Side-chain swaps in an antibody against a gelsolin-like protein

A proline on one strand is the landmark of this site on a gelsolin-like domain-containing protein from Peronosporaceae. The site also includes hydrophobic strand residues and a helix bearing two arginines.

Target sequence: MATQGLRIIDLPGALLDQSYVVQIWLLNNCIFVWMGSGADKPRLGSLSTAIATRYSPMPLITSIVGAPEMEEQQIAQRLARRTGRQCFVSCQLPDH

Starting antibody Fv: VH: QVQLQESGPGLVKPSETLSLTCTVSGFPVELSALHWVRQAPGKGLEWLGVIALAVLTFYNTPFTSRLTISVDTSKNQFSLKLSSVTAADTAVYYCARLTDSYLAHWGQGTLVTVSS VL: EIVLTQSPDFQSVTPKEKVTITCRASQSVSNNLHWYQQKPDQSPKLLIKHASTLASGIPSRFSGSGSGTDFTLTINSLEAEDAATYYCQQINSLPITFGQGTKLEIK

Structure prediction before any mutation:
């Protein structure tokens, strides 16, 4: 029932021995992306946000929850730059 | 009202790079999950890869070393580059947009022939 | 990757008869199995989503059933325009895979 549409894109995958899930929530003015294992109970774990401003050549990054890996913050920053929207990213994929 | 249209050369020489563009109307490419699928003459459908939100890419295993998918948000287009082509890459190439877990919108397809 | 095996590969069918096409997945895809129709020289067209839900604008003579690994597309009272190749597709796990296709011809 929201005045704003929510659209969800699921990109479940499998690489070698593991299931991976990328779930994308498209909100009116922002984007949420969760990445994690499809075999485990979903967890937020950590959450980073990035937003582009005209005062900085790179989108600003802030950790909201937990201790995110560098990759999570870099993904949030790239997404904010490319989509022009504030992006929230939780990456719960195993370390490489 | 989402529409997709493939464009690019119909003939590519072996060992060169196949380059195609898909023009999308009715929805922003940077807010989409956009796919390339091909079909060799008389054969079935083969998924090549996806780009989501102009950033997140996944390529089918046989193509990981040769395939690049990218987005041009200013033209609302996304592109395929497949390097080192051979006659086995001759196919009709389709672009498609994912909705939910199915490919809801397809382009008309463009035939690419790899020949000397 | 998840292999989808369709049966039969080819079938010649009399108009007004019932046609059944099966799709078997090498592992469970839950209900994330979709059916497409492709007529000669055309792009694929979505028929059935989520195993059993008709896509918009699809005639009610088409139906789908199944979950997990075994799925069926049924055409009740075949029409001449239904001559085409039919594909099942899954994205329960990337890569997206399609069945090899089932070609229907009219006798």

All structures and binding changes here come from computation, not measurement. Antibody residues are marked HC (heavy chain) or LC (light chain) and numbered sequentially along each chain; unmarked residues are the target's. Each step is built on and compared with the reference, the best design so far, and its swaps carry forward only if it becomes the new reference.

1. Does HC L31Y improve or worsen binding? It is predicted to worsen it. HC Leu31, in CDR-H1, rests against Leu26 and Arg85. The tyrosine variant cannot be placed reliably on the target, so crowding by the larger ring is only a guess.

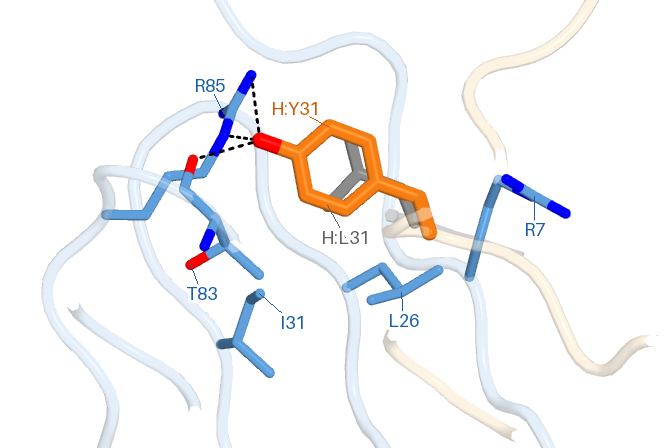
HC L31Y near Leu26, Thr83 and Arg85, with the old side chain gray, the new one orange and target residues blue. In every panel, a dashed line is a polar contact in that particular model; the text counts only contacts that most of the models share.

2. How does HC A54E + LC S93K change binding? It erodes predicted binding. HC Ala54 sits against Arg82, while LC Ser93 grazes Pro12, Gly13 and Ala14. Glutamate could in principle pair with the arginine, but no dependable structure emerges, and neither swap can be singled out.

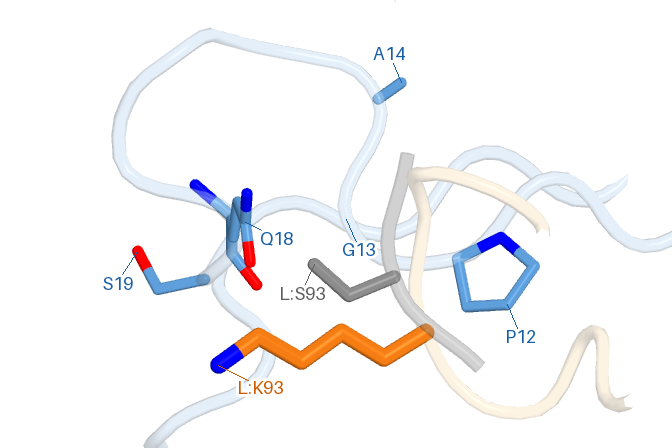
LC S93K beside Pro12, Gly13 and Ala14.

3. Is the LC N92D variant a poorer or better binder than the reference? A poorer one, by prediction. LC Asn92, in CDR-L3, only brushes Pro12. Aspartate adds charge at nearly the same size, but its placement is uncertain and the contacts do not explain the loss.

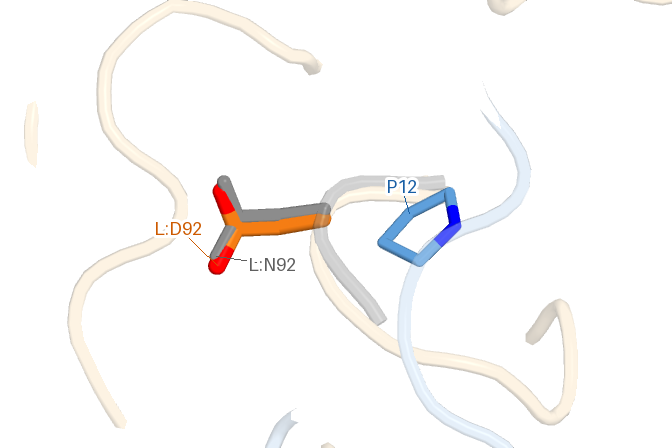
LC N92D beside Pro12.

4. How does HC E30D + HC A52Q look for binding? Poor; modelled binding deteriorates. HC Glu30 leans on Thr83, and HC Ala52 lightly meets Leu11 and Ile24. The variant's arrangement is unresolved, though a shorter acid or a polar amide beside hydrophobic residues could each be costly.

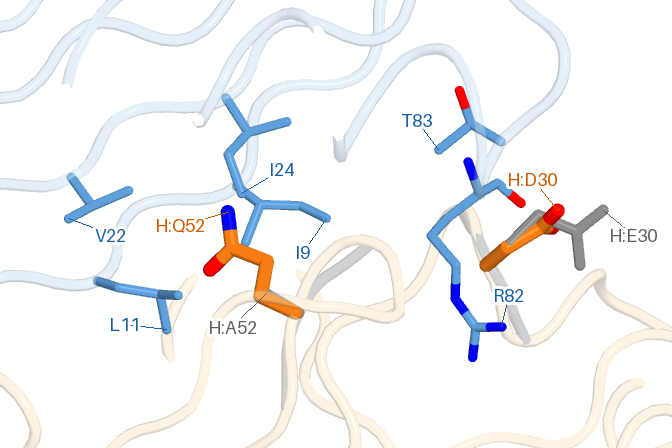
HC E30D + HC A52Q, overlaid on the earlier design's pose, near Leu11, Ile24, Arg82 and Thr83.

5. Does binding rise after HC R97T? Yes, it is predicted to rise. HC Arg97, in CDR-H3, lies close to Arg7, another positive charge. Threonine makes no lasting target contact, so the gain plausibly comes from relieving repulsion. This variant becomes the reference.

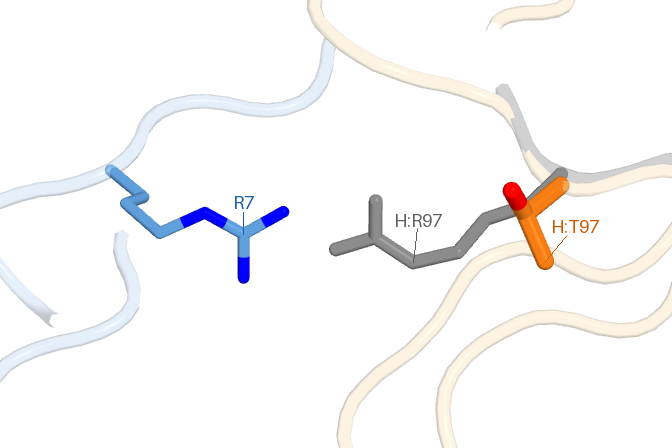
HC R97T near Arg7.

6. Does HC F58Q + LC N32K + LC L94M improve or worsen binding? It improves computed binding. HC Phe58 lay against Leu11, Ala14 and Val22; glutamine instead hydrogen-bonds to the backbone of Pro12 and Ala14. LC Lys32 forms a salt bridge with Asp10, where asparagine had no stable partner. LC Met94 still covers Pro12 and Gly13, but gives up leucine's Leu11 contact and backbone bond to Pro12. Elsewhere, HC Leu98 reaches Leu11, and HC Asp100 pairs backbones with Asp10 despite their like charges. The credit cannot be divided, and all three swaps enter the reference.

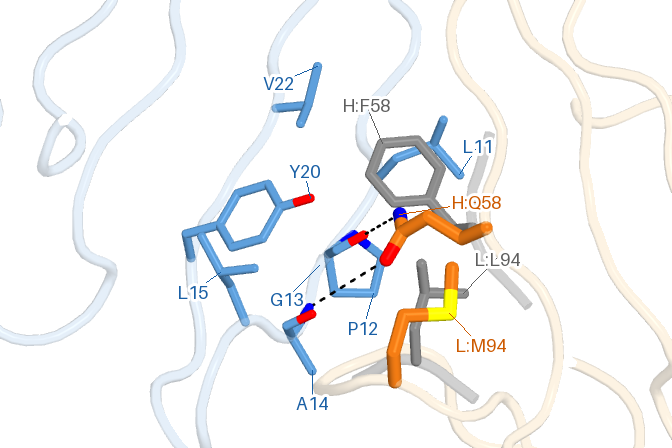
HC F58Q + LC L94M around Leu11, Pro12, Gly13 and Ala14.

7. What does HC F27D + HC L53F + HC A54L do to binding? It erodes it in the model. HC Asp27 replaces ring packing on Arg7 with a salt bridge. HC Phe53 keeps Ile24 and adds Ile9, Leu26 and Ile31, but leaves Leu79, while HC Leu54 stays against Arg82. HC Glu30 loses Thr83, HC Leu56 loses Met35, and the backbone of framework residue HC Val71 loses its hydrogen bond to Arg82. A looser hold on the helix may outweigh the gains.

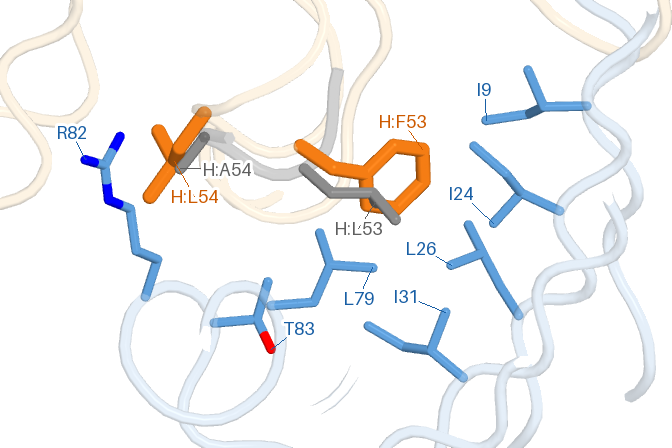
HC L53F + HC A54L among Ile24, Leu26, Leu79 and Arg82.

8. Is HC S32Y + HC A104F a poorer or better binder than the reference? It is predicted to be far poorer. HC Ser32 skims Ile9, and HC Ala104 has no regular target contact. Two large rings might distort the loops, but there is no trustworthy structure to show it.

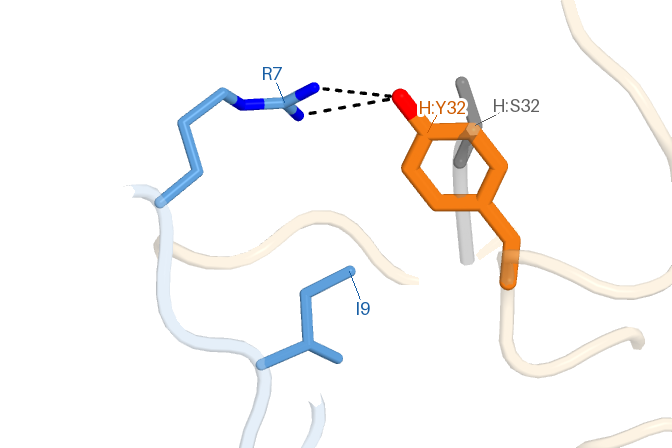
HC S32Y near Arg7 and Ile9.

9. How does HC A52I + LC I91S look for binding? Poor; expected binding declines. HC Ile52 presses on Leu11, which alanine only grazed, but LC Ser91 gives up most of isoleucine's contact with Pro12. HC Thr99 takes over Leu11 from HC Leu98, and packing on Arg7 and Met35 is lost. Either swap could be responsible.

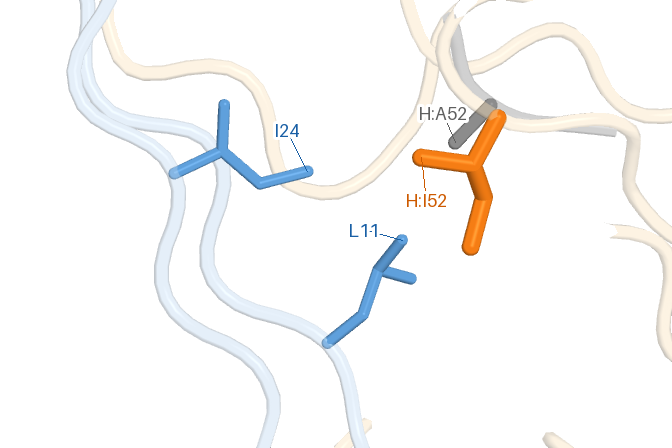
HC A52I beside Leu11 and Ile24.

10. Does binding rise after HC L31Y + HC V55Y + HC S101R? No, it is computed to fall. HC Leu31 lies against Thr83 and Arg85 in this reference; tyrosine trades Thr83 for Leu26, Ile31 and hydrogen bonds to Arg7, Leu27 and Cys30. HC Tyr55 keeps valine's packing on Arg78, Leu79 and Arg82 and adds a hydrogen bond to Arg78. HC Arg101 engages Ile8 and forms a salt bridge with Asp10, which serine hardly reached. However, HC Phe27, HC Val71 and HC Leu98 lose their contacts, suggesting that the bulkier residues disturb the existing fit.

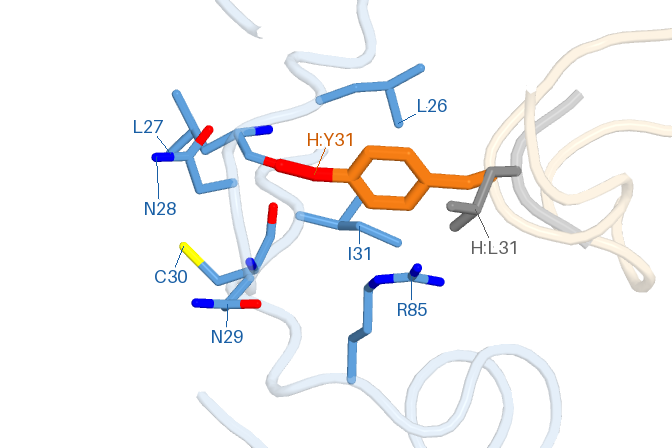
HC L31Y among Leu26, Leu27, Cys30, Ile31 and Arg85.

11. Does HC S32Y + HC L53V + LC S93I improve or worsen binding? It greatly worsens predicted binding. HC Leu53 spans Ile24 and Leu79, while HC Ser32 and LC Ser93 just reach Ile9 and Pro12, respectively. The variant finds no reliable placement. Both steps containing HC S32Y fare very badly, which casts suspicion on it without isolating it.

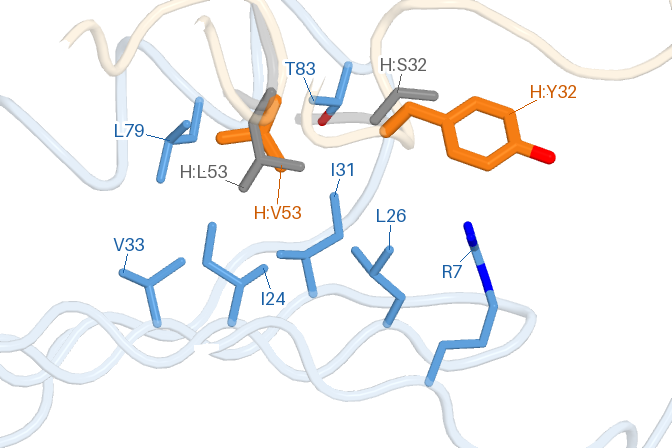
HC S32Y + HC L53V near Arg7, Ile24 and Leu79.

12. How does HC E30D alone change binding? It erodes modelled binding. Aspartate, one carbon shorter, scarcely reaches Thr83, where glutamate rested. The HC Val71 bond to Arg82 and the HC Leu56 contact with Met35 also go. With charge unchanged, reach seems to matter.

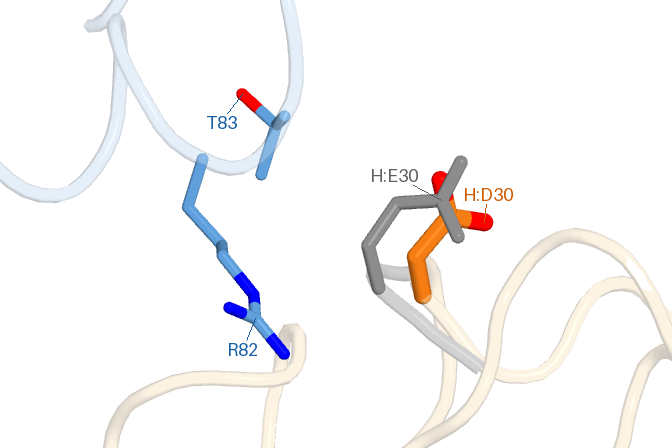
HC E30D beside Arg82 and Thr83.

13. Is the HC A54L variant a poorer or better binder than the reference? Far poorer, the prediction says. Leucine touches Arg82 as alanine did, but HC Val71 loses Arg82, HC Leu56 loses Met35, and LC Met94 shifts from Gly13 to Leu11. A small residue probably lets CDR-H2 sit close to the helix.

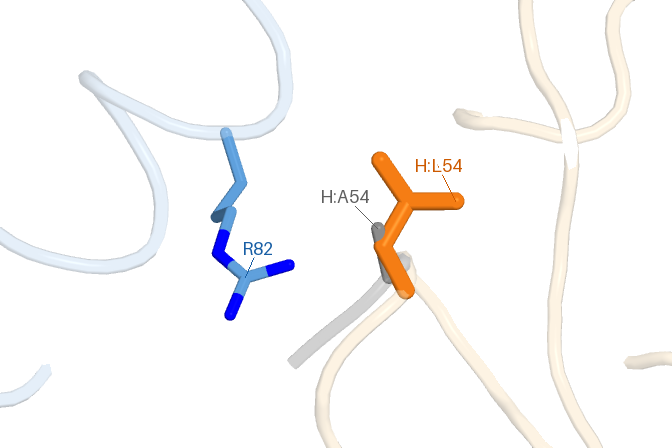
HC A54L beside Arg82.

14. How does HC L31M look for binding? Poor; predicted binding deteriorates. Methionine keeps Arg85, exchanges Thr83 for Leu26 and Ile31, and bonds through its backbone to Arg7, which HC Phe27 releases. Tyrosine shifted similarly in step 10, so longer side chains may displace CDR-H1.

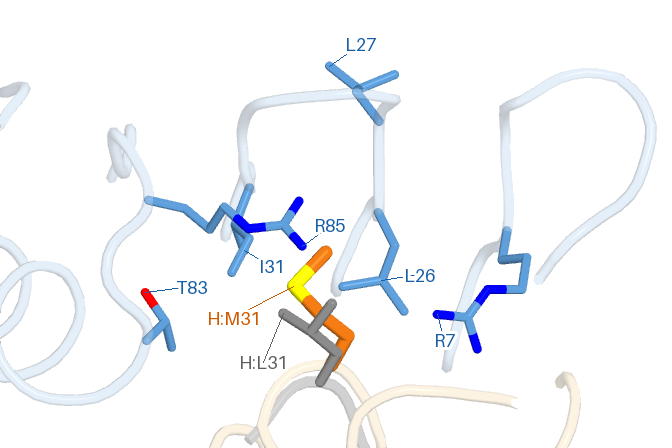
HC L31M among Arg7, Leu26, Ile31, Thr83 and Arg85.

15. Does binding rise after LC I91R? No, it is expected to fall. Arginine abandons isoleucine's packing on Pro12 for a salt bridge with Asp10 and a hydrogen bond to its backbone. CDR-H3 contacts rearrange, with HC Leu98 losing Leu11, and HC Phe27 leaves Arg7. The charge pair apparently cannot repay the lost packing.

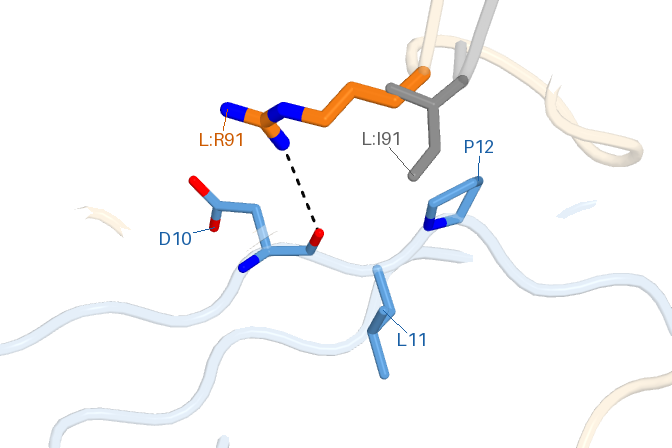
LC I91R beside Asp10, Leu11 and Pro12.

16. Does LC K32N + LC I91H improve or worsen binding? It worsens computed binding. Asparagine drops the salt bridge to Asp10, and histidine only brushes Pro12, where isoleucine packed. HC Gln58 also loses its bonds to Pro12 and Ala14. Either swap may weaken the hold on this strand.

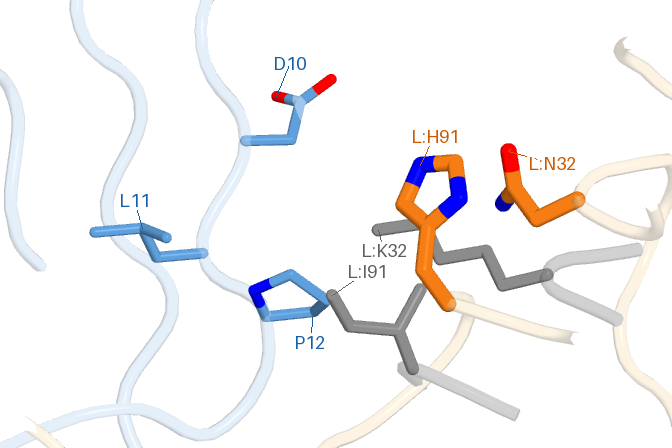
LC K32N + LC I91H near Asp10, Leu11 and Pro12.

17. What does HC V50Y + HC T97R do to binding? It boosts predicted binding. HC Val50 had no lasting contact, whereas tyrosine lies against Leu11 and hydrogen-bonds to the Pro12 backbone. HC Gln58 trades its Pro12 bond for one to Tyr20, LC Met94 gains Ala14, and LC Ile96 gains Pro12. HC Arg97, like the threonine, makes no stable contact, and its earlier closeness to Arg7 is not seen. The contacts point toward the tyrosine, though it is never tested alone. Both swaps enter the reference.

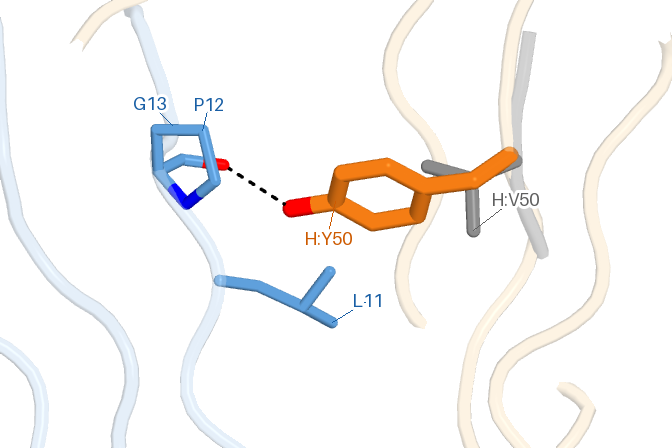
HC V50Y beside Leu11, Pro12 and Gly13.

The best design overall is that of step 17, carrying HC V50Y + HC F58Q + LC N32K + LC L94M, with HC position 97 back at arginine. It is predicted to bind far better than the start, and its interface is modelled with confidence.

Final sequence: VH: QVQLQESGPGLVKPSETLSLTCTVSGFPVELSALHWVRQAPGKGLEWLGYIALAVLTQYNTPFTSRLTISVDTSKNQFSLKLSSVTAADTAVYYCARLTDSYLAHWGQGTLVTVSS VL: EIVLTQSPDFQSVTPKEKVTITCRASQSVSNKLHWYQQKPDQSPKLLIKHASTLASGIPSRFSGSGSGTDFTLTINSLEAEDAATYYCQQINSMPITFGQGTKLEIK

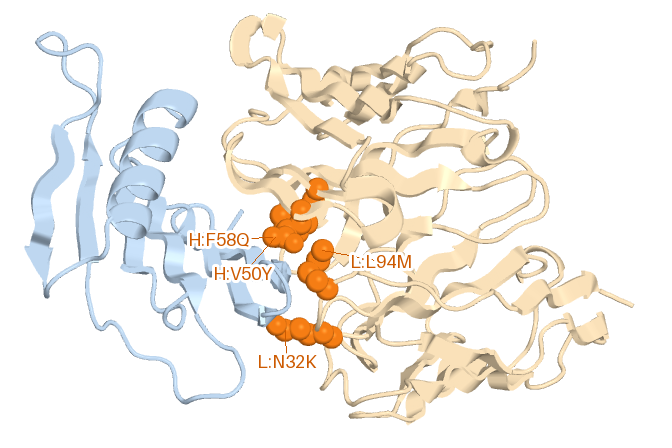
The whole final complex, with the target pale blue, the antibody pale orange and side chains that differ from the start as orange spheres.

What does this target want from a binder? From Leu11 to Ala14, the predictions favor hydrogen bonds to the target's backbone, supplied by HC Tyr50 and HC Gln58, amid nonpolar packing from HC Leu98, LC Ile91, LC Met94 and LC Ile96. LC Lys32 belongs to a favored combination, although its Asp10 salt bridge is not among the final model's contacts.

Around the helix, they favor small HC Ala54, aliphatic HC Leu31, HC Leu53 and HC Val55, and the full reach of HC Glu30. They also favor keeping HC Phe27 on Arg7, HC Leu56 on Met35 and the HC Val71 backbone bonded to Arg82. They disfavor longer side chains at HC positions 31 and 54, aspartate at LC position 92, probably tyrosine at HC position 32, and salt bridges gained at the expense of existing packing.